User: What surface does this small helical binder cover on its target, a bacterial nucleotidyltransferase family protein?

Target: MEAEPPRVATVCAALNRAKARYLVIGGIACILHGYARATDDIDILIERTEANAARVLQSLARVGYGFAGVWSPAELLKKPVTIIGDDPRVDIFTVAWKVKYELAAPNASTVQVNGVRIPLISIDDLIETKRTGRLQDAADIEVLEEIRRRGS

Starting binder: HILSQEEKEEIFNNYIEMFEYLAEYAEEVTDDLAEILENLAEEYGFLEEDGEFTSEDFEKFQDALLEEIKEEFGEDSPAYEYFKRLRRL

Modelled complex:
């Protein structure tokens, strides 16, 4: 079963309740900006602090992902990405290519999915996470640039 | 699509910058990553100004880079996992 808005909303609702500092990125962010594409995972970019990592891990545990005993906040912070769960997987990034939470958060927007506020990476910063040179990423950038042009 | 010289320079600098960010997580691997990148860039002609280097050529270059990271640091290493997951973003 693919990661779809209801499951994204469930994860985000838990994160919001704990006051976690995070942004939705990746394929879900593309979809929320109006770019329909397939995606398998829920990708989030988080503030890299122990207090925030604890909020994120506790939130995921409450909605059925992993044990706190498998991941400590300190262990999560030692990796640029941590993968939690398996349907859908949640990828927790502390840096996405060259984009960090602290730099992206002031530009972020909020969208609602099933009544849940979703903190969404800005289209500008989303594009920056895709400047990898890969063919698929370049294709994504072309679509996102067109969406940005129409929306400005 | 043939990558312009500006695109190639930006991509290369982004990799170097990303490796500098990885130093915050694992300092001892950063020099090895930069060396792997430089060797592969030379091997694939990525840095040659006169050549035609397409997005498809770059995809092969990135596949080789990911494989070298796997061989050097291991399939379970944070570096390999990170670059694998970045490709799925």
């Amino acid at each position: 079963m693919e990661a779809e808005p209801p499951r994204v909303a469930t994860v985000c609702a838990a994160l919001n309740r704990a006051k976690a500092r995070y942004l939705v990125i990746g394929g879900i962010a593309c979809i929320l900006h109006g770019y329909a594409r397939a995606t398998d995972d829920i990708d989030i970019l988080i503030e890299r602090t122990e207090a925030n990592a604890a909020r994120v891990l506790q939130s995921l545990a409450r909605v059925g992902y992993g044990f706190a005993g498998v991941w400590s906040p300190a262990e999560l912070l030692k990796k640029p990405v941590t993968i939690i769960g398996d349907d859908p997987r949640v990828d927790i990034f502390t840096v996405a290519w060259k984009v960090k939470y602290e730099l992206a958060a002031p530009n972020a927007s909020t969208v609602q999915v099933n009544g849940v506020r979703i903190p969404l990476i800005s289209i500008d910063d989303l594009i920056e996470t895709k400047r990898t040179g890969r063919l698929q990423d370049a294709a994504d950038i072309e679509v996102l640039e067109e969406i940005r042009r129409r929306g400005s | 699509h043939i990558l312009s010289q500006e695109e190639k320079e930006e991509i290369f600098n982004n990799y170097i910058e990303m490796f500098e960010y990885l130093a915050e997580y694992a300092e001892e691997v950063t020099d090895d990553l930069a060396e792997i990148l430089e060797n592969l860039a030379e091997e694939y002609g990525f840095l040659e100004e006169d050549g035609e280097f397409t997005s498809e050529d770059f995809e092969k270059f990135q596949d080789a880079l990911l494989e070298e990271i796997k061989e050097e640091f291991g399939e379970d290493s944070p570096a390999y996992e990170y670059f694998k997951r970045l490709r799925r973003l």

Expert: It covers a mostly nonpolar patch around the target's Pro80, Phe93, Val95 and Trp97, bordered by charged residues such as Asp41, Lys98 and Lys100, and reaches the stretch from Arg131 to Leu135. The binder faces it with helices 1, 3 and 4 and its last residue. All structures and binding effects here are computed estimates that experiments would have to confirm.

User: Each step alters the working design, the best binder so far. What does Leu89Ala do?

Expert: Predicted binding is much weaker. Leu89, at the binder's very end, nestles against the target's Ile25, Gly26, Asp43 and Phe93. Alanine probably leaves much of that space empty, though the variant has no reliable bound structure to confirm this.

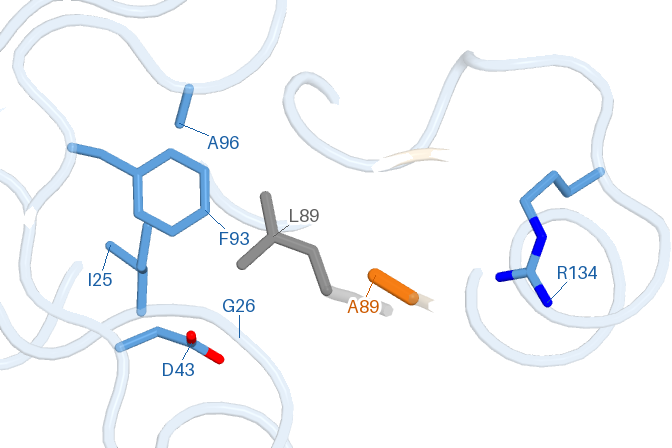
Leu89Ala near the target's Ile25, Gly26, Asp43 and Phe93, with the old side chain gray, the new one orange and target residues blue. Here and below, any dashes link polar atoms that lie close in one sampled model; the text goes by what most predictions agree on, which may be fewer bonds.

User: What about Gln62His with Glu81Arg?

Expert: The pair comes out behind in the prediction. In helix 3, Gln62 hydrogen-bonds to the backbone of the target's Thr132; in helix 4, Glu81 forms a salt bridge with the target's Lys79. Arginine could repel that lysine, but the new placement is uncertain and either change might be responsible.

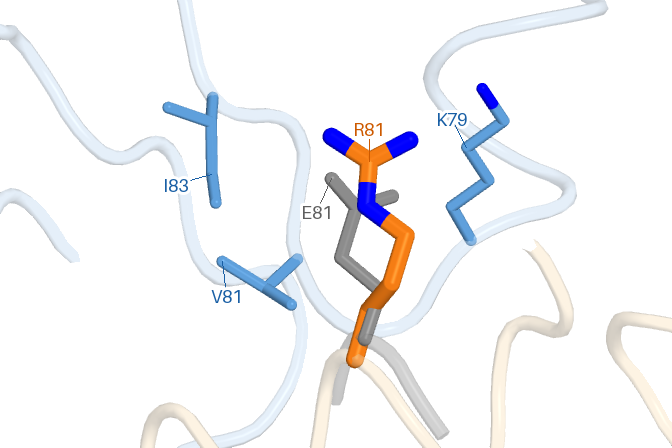
Glu81Arg beside the target's Lys79, Val81 and Ile83.

User: And Leu22Trp with Leu89Phe?

Expert: This is expected to be a weaker binder. Leu22 in helix 1 rests against the target's Pro80, and both changes put rings where a leucine already fits. Crowding is plausible, though no dependable structure shows it.

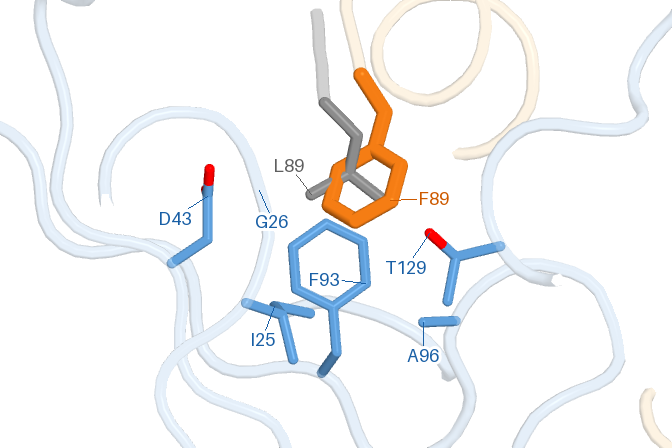
Leu89Phe among the target's Ile25, Gly26, Asp43 and Phe93.

User: Suppose Leu89Phe comes with Phe58Leu and Glu81Met?

Expert: That combination is predicted to diminish binding. Phe58 in helix 3 lies over the target's Thr132 and Gly133, and leucine may cover them less well. Methionine cannot keep the salt bridge to the target's Lys79. The binder's position is unresolved, and the three effects cannot be separated.

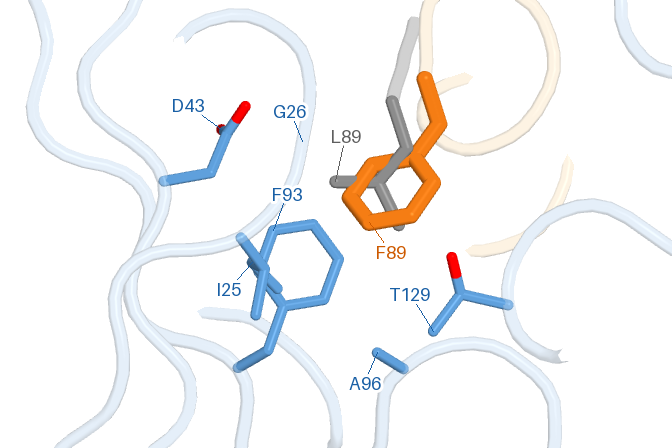
Leu89Phe with the target's Ile25, Gly26, Asp43 and Phe93.

User: How do Tyr15Ala, Leu22Val and Leu89Val fare?

Expert: They come out far behind in the prediction. All three shrink side chains that touch the target, including Tyr15 in helix 1, which leans on the target's Trp97. Lost nonpolar contact is a likely reason, although the model cannot place this variant with confidence.

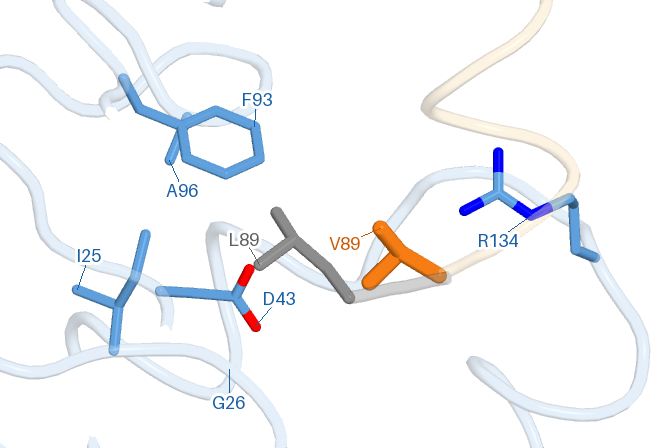
Leu89Val near the target's Ile25, Gly26, Asp43 and Phe93.

User: What does Leu86Phe do alone?

Expert: Predicted binding is weaker. Leu86 in helix 4 sits against the target's Trp97. Phenylalanine is also hydrophobic, but its rigid ring may fit that space poorly. No trustworthy arrangement emerges to check this against.

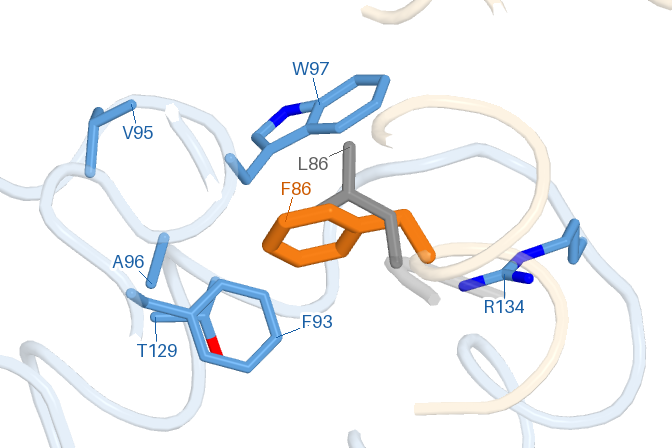
Leu86Phe near the target's Phe93, Val95, Ala96 and Trp97.

User: And Arg87Asp?

Expert: It comes out behind in the prediction. Arg87 in helix 4 lies against the target's Arg134, despite their like charges, and aspartate turns this into a salt bridge. Elsewhere, the binder's Asn14 loses its hydrogen bond to the backbone of the target's Arg131. The contacts do not clearly explain the result, but an added salt bridge is no guarantee of improvement.

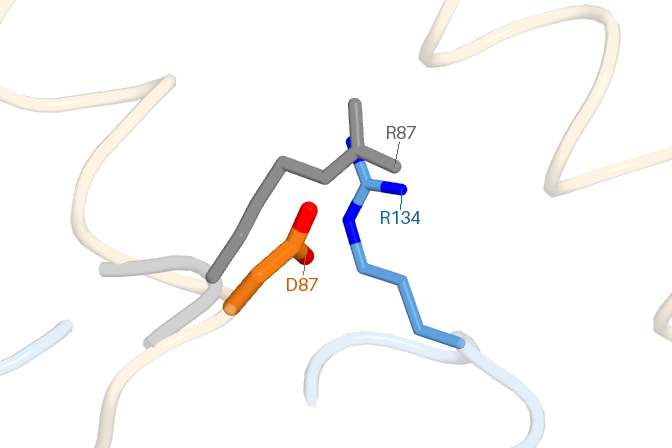
Arg87Asp beside the target's Arg134.

User: What happens with Tyr15Leu, Phe58Tyr and Leu89Ala?

Expert: The result is expected to be a much weaker binder. Position 15 loses the ring that meets the target's Trp97, and position 58 gains a hydroxyl near the target's Thr132 and Gly133. With no reliable structure, and Leu89Ala so costly alone, little can be said about the other two changes.

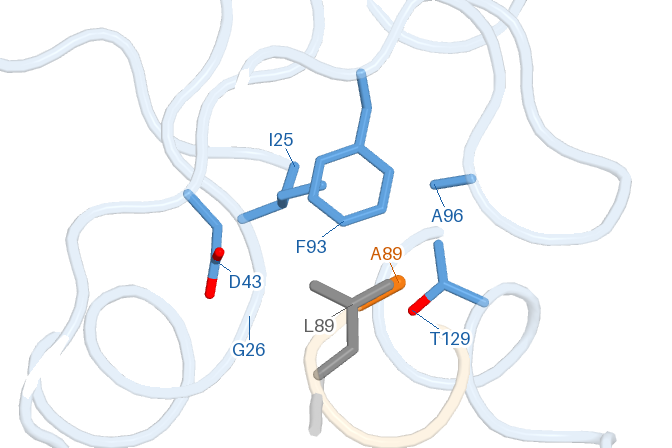
Leu89Ala with the target's Ile25, Gly26, Asp43 and Phe93.

User: How about Glu24Gln?

Expert: It is predicted to diminish binding. Glu24 in helix 1 forms salt bridges with the target's Arg48 and Lys100. Glutamine is similar in size but neutral, which suggests that the charge matters, although the variant's own contacts are uncertain.

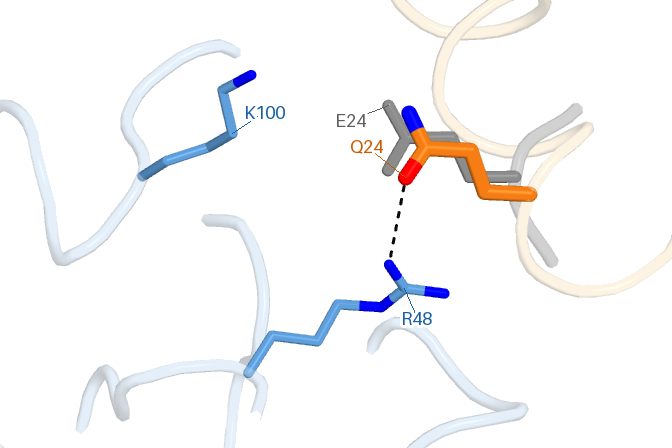
Glu24Gln near the target's Arg48 and Lys100.

User: And Leu89Val by itself?

Expert: Predicted binding is weaker, though the drop is smaller than with alanine. The bound arrangement is again unclear, but the trend suggests that valine partly fills the space by the target's Ile25 and Phe93, while leucine reaches further in.

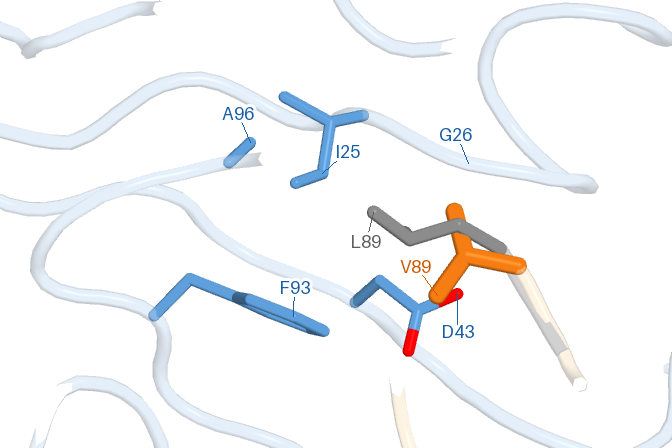
Leu89Val among the target's Ile25, Gly26, Asp43 and Phe93.

User: What does Tyr21Ile do?

Expert: It comes out ahead in the prediction and enters the working design. Tyr21 in helix 1 touches the target's Val95, Lys98 and Lys100. Isoleucine keeps Val95 and Lys98 but lets go of Lys100, while the binder's Glu17 settles against Lys98. A compact hydrophobic side chain may fit better between the valine and the lysine's carbon chain.

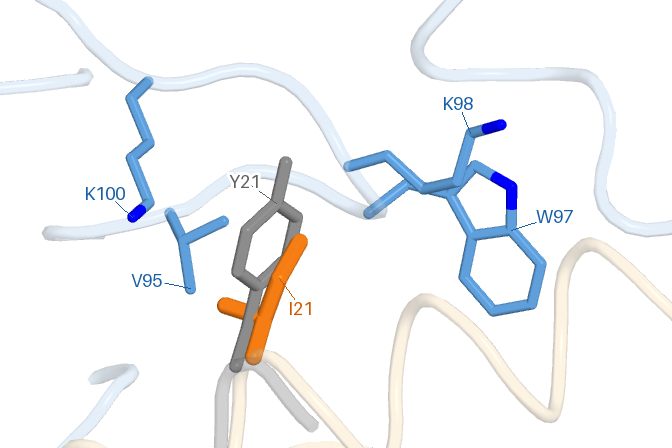
Tyr21Ile beside the target's Val95, Trp97, Lys98 and Lys100.

User: What about Met18Phe with Pro78Asn?

Expert: Together they are predicted to boost binding, so both carry forward. In helix 1, phenylalanine keeps methionine's contact with the target's Trp97 and offers it a broad aromatic face. In helix 4, Pro78 has no steady partner, whereas asparagine hydrogen-bonds to the backbone of the target's Lys78 and touches its Pro80. The binder's Tyr82 also gains contact with Trp97, while its Glu24 loses the salt bridge to the target's Arg48. Either change could account for the gain.

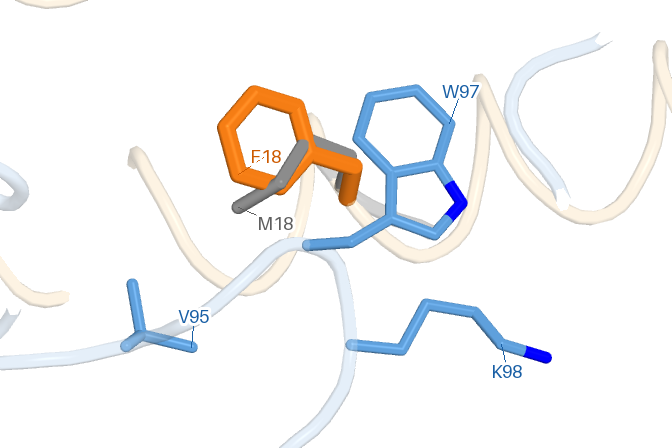
Met18Phe near the target's Val95, Trp97 and Lys98.

User: And Glu17Met?

Expert: Predicted binding is far weaker. Methionine still lies along the target's Lys98 from helix 1, but cannot form glutamate's salt bridge. In helix 4, the binder's Arg85 also loses a salt bridge, to the target's Asp43. Nonpolar contact with Lys98 seems a poor substitute for pairing with its charge.

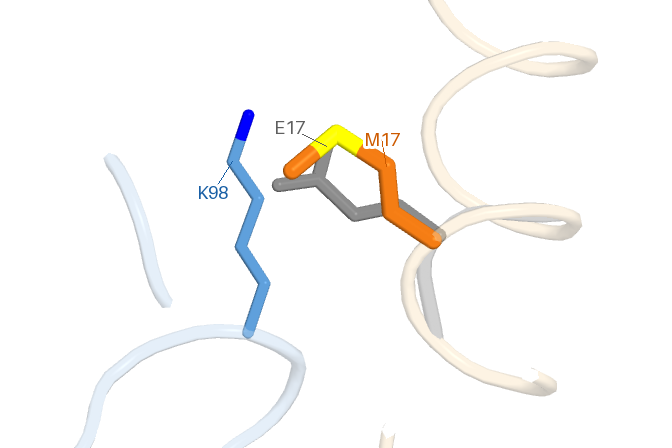
Glu17Met beside the target's Lys98.

User: How do Asn14Leu, Tyr82Leu and Arg87Leu fare?

Expert: This design comes out far behind in the prediction. Asn14 in helix 1 hydrogen-bonds to the target's Lys98 and Arg131 backbone, and leucine hardly reaches either. Tyr82 spans the target's Pro80, Val81, Phe93 and Trp97, bonding to the backbone of Trp97, while leucine retains only Pro80. Leu87 gains contact with the target's Arg134. The losses at 14 and 82 probably outweigh that, though their shares are unknown.

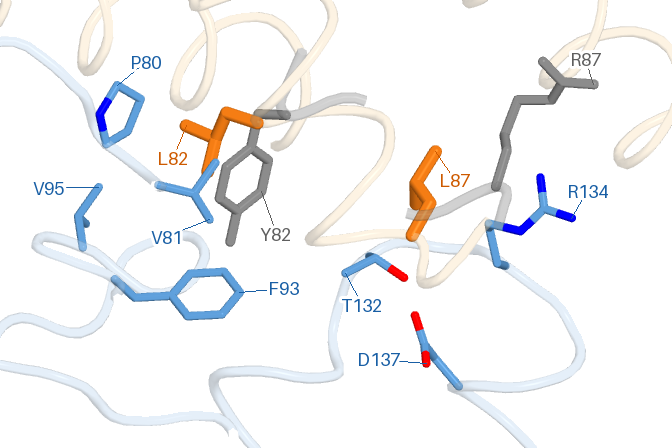
Tyr82Leu and Arg87Leu with the target's Pro80, Val81, Phe93, Val95 and Arg134.

User: What about Glu59Asp, Gln62Leu and Glu81Ile?

Expert: This is expected to be a stronger binder, and it becomes the working design. By now, Glu59 and Gln62 in helix 3 only graze the target. The shorter Asp59 hydrogen-bonds to the backbone of the target's Leu135, and Leu62 lies against its Arg134. Ile81 gives up the salt bridge to the target's Lys79 and makes little contact. The binder's Ser55 and Glu56 also meet Leu135, so a closer fit of helix 3 may explain the gain, although no change is isolated.

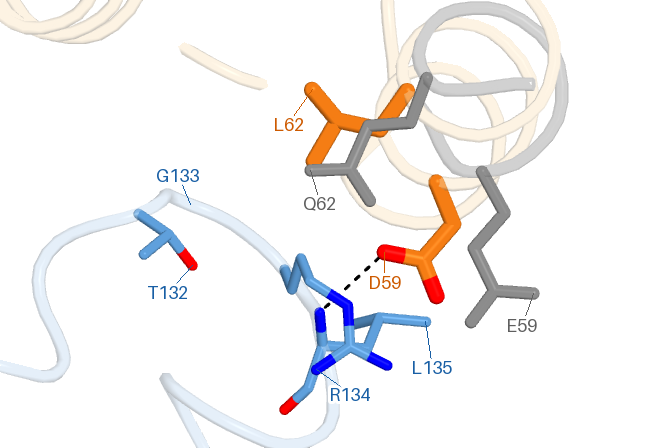
Glu59Asp and Gln62Leu along the target's Thr132, Gly133, Arg134 and Leu135.

User: And Leu62Met, Leu86Tyr and Arg87Asn?

Expert: They are predicted to diminish binding. Met62 keeps contact with the target's Arg134, and Asn87 adds a hydrogen bond to it. Tyr86 reaches the target's Phe93 and Ala96 and bonds to its Trp97 backbone. Meanwhile, the binder's Arg85 and Leu89 lose contact with the target's Ile83 and Ile25, respectively. A ring at 86 may displace its neighbors, consistent with the Leu86Phe result, but the contacts do not settle the cause.

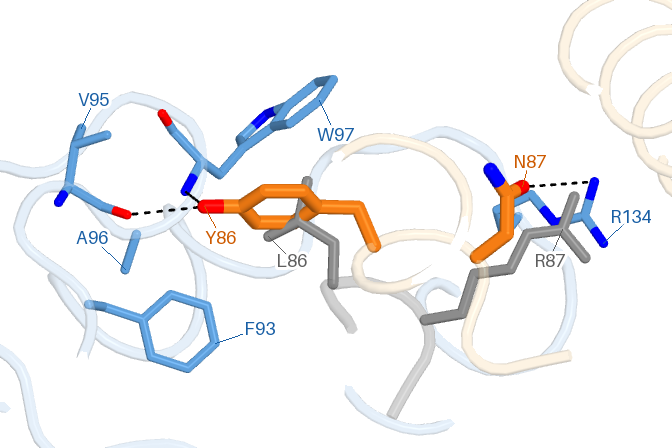
Leu86Tyr and Arg87Asn near the target's Phe93, Ala96, Trp97 and Arg134.

User: Which design is best overall?

Expert: The one carrying Met18Phe, Tyr21Ile, Glu59Asp, Gln62Leu, Pro78Asn and Glu81Ile. Its predicted binding is much stronger than the starting binder's, and its interface is modelled with confidence.

Final binder: HILSQEEKEEIFNNYIEFFEILAEYAEEVTDDLAEILENLAEEYGFLEEDGEFTSEDFDKFLDALLEEIKEEFGEDSNAYIYFKRLRRL

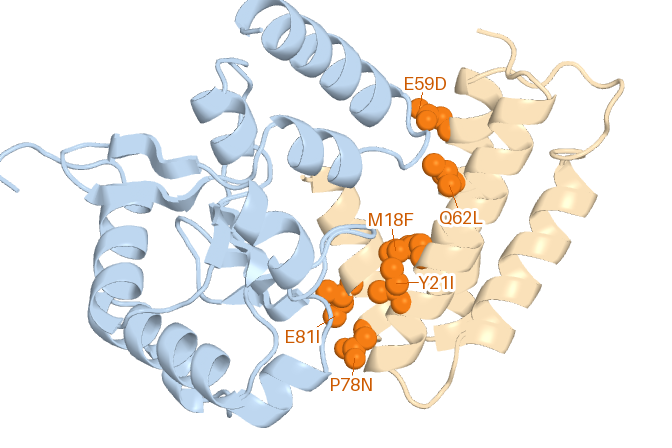
The final complex, with the target pale blue, the binder pale orange and side chains that differ from the start as orange spheres.

User: So what does this target want from a binder?

Expert: The predictions favor well-fitted hydrophobic side chains at the center: binder Tyr15, Phe18 and Leu86 against the target's Trp97, Ile21 against its Val95, and Leu89 by its Ile25 and Phe93. Binder Tyr25, never varied, and Tyr82 combine broad contact around the target's Pro80 with hydrogen bonds.

At the edges, they favor acids at binder positions 17 and 24 for the target's Lys98 and Lys100, while binder Arg85 and Arg88, also never varied, pair with its Asp41. Short polar residues at 14, 59 and 78 supply hydrogen bonds, and Leu62 covers the target's Arg134, though the evidence for these comes from combined changes.

They argue against shrinking Leu89, putting a ring at 86 or neutralizing Glu17 or Glu24. Replacing Arg87 just to remove a like-charge pairing also brings no predicted benefit.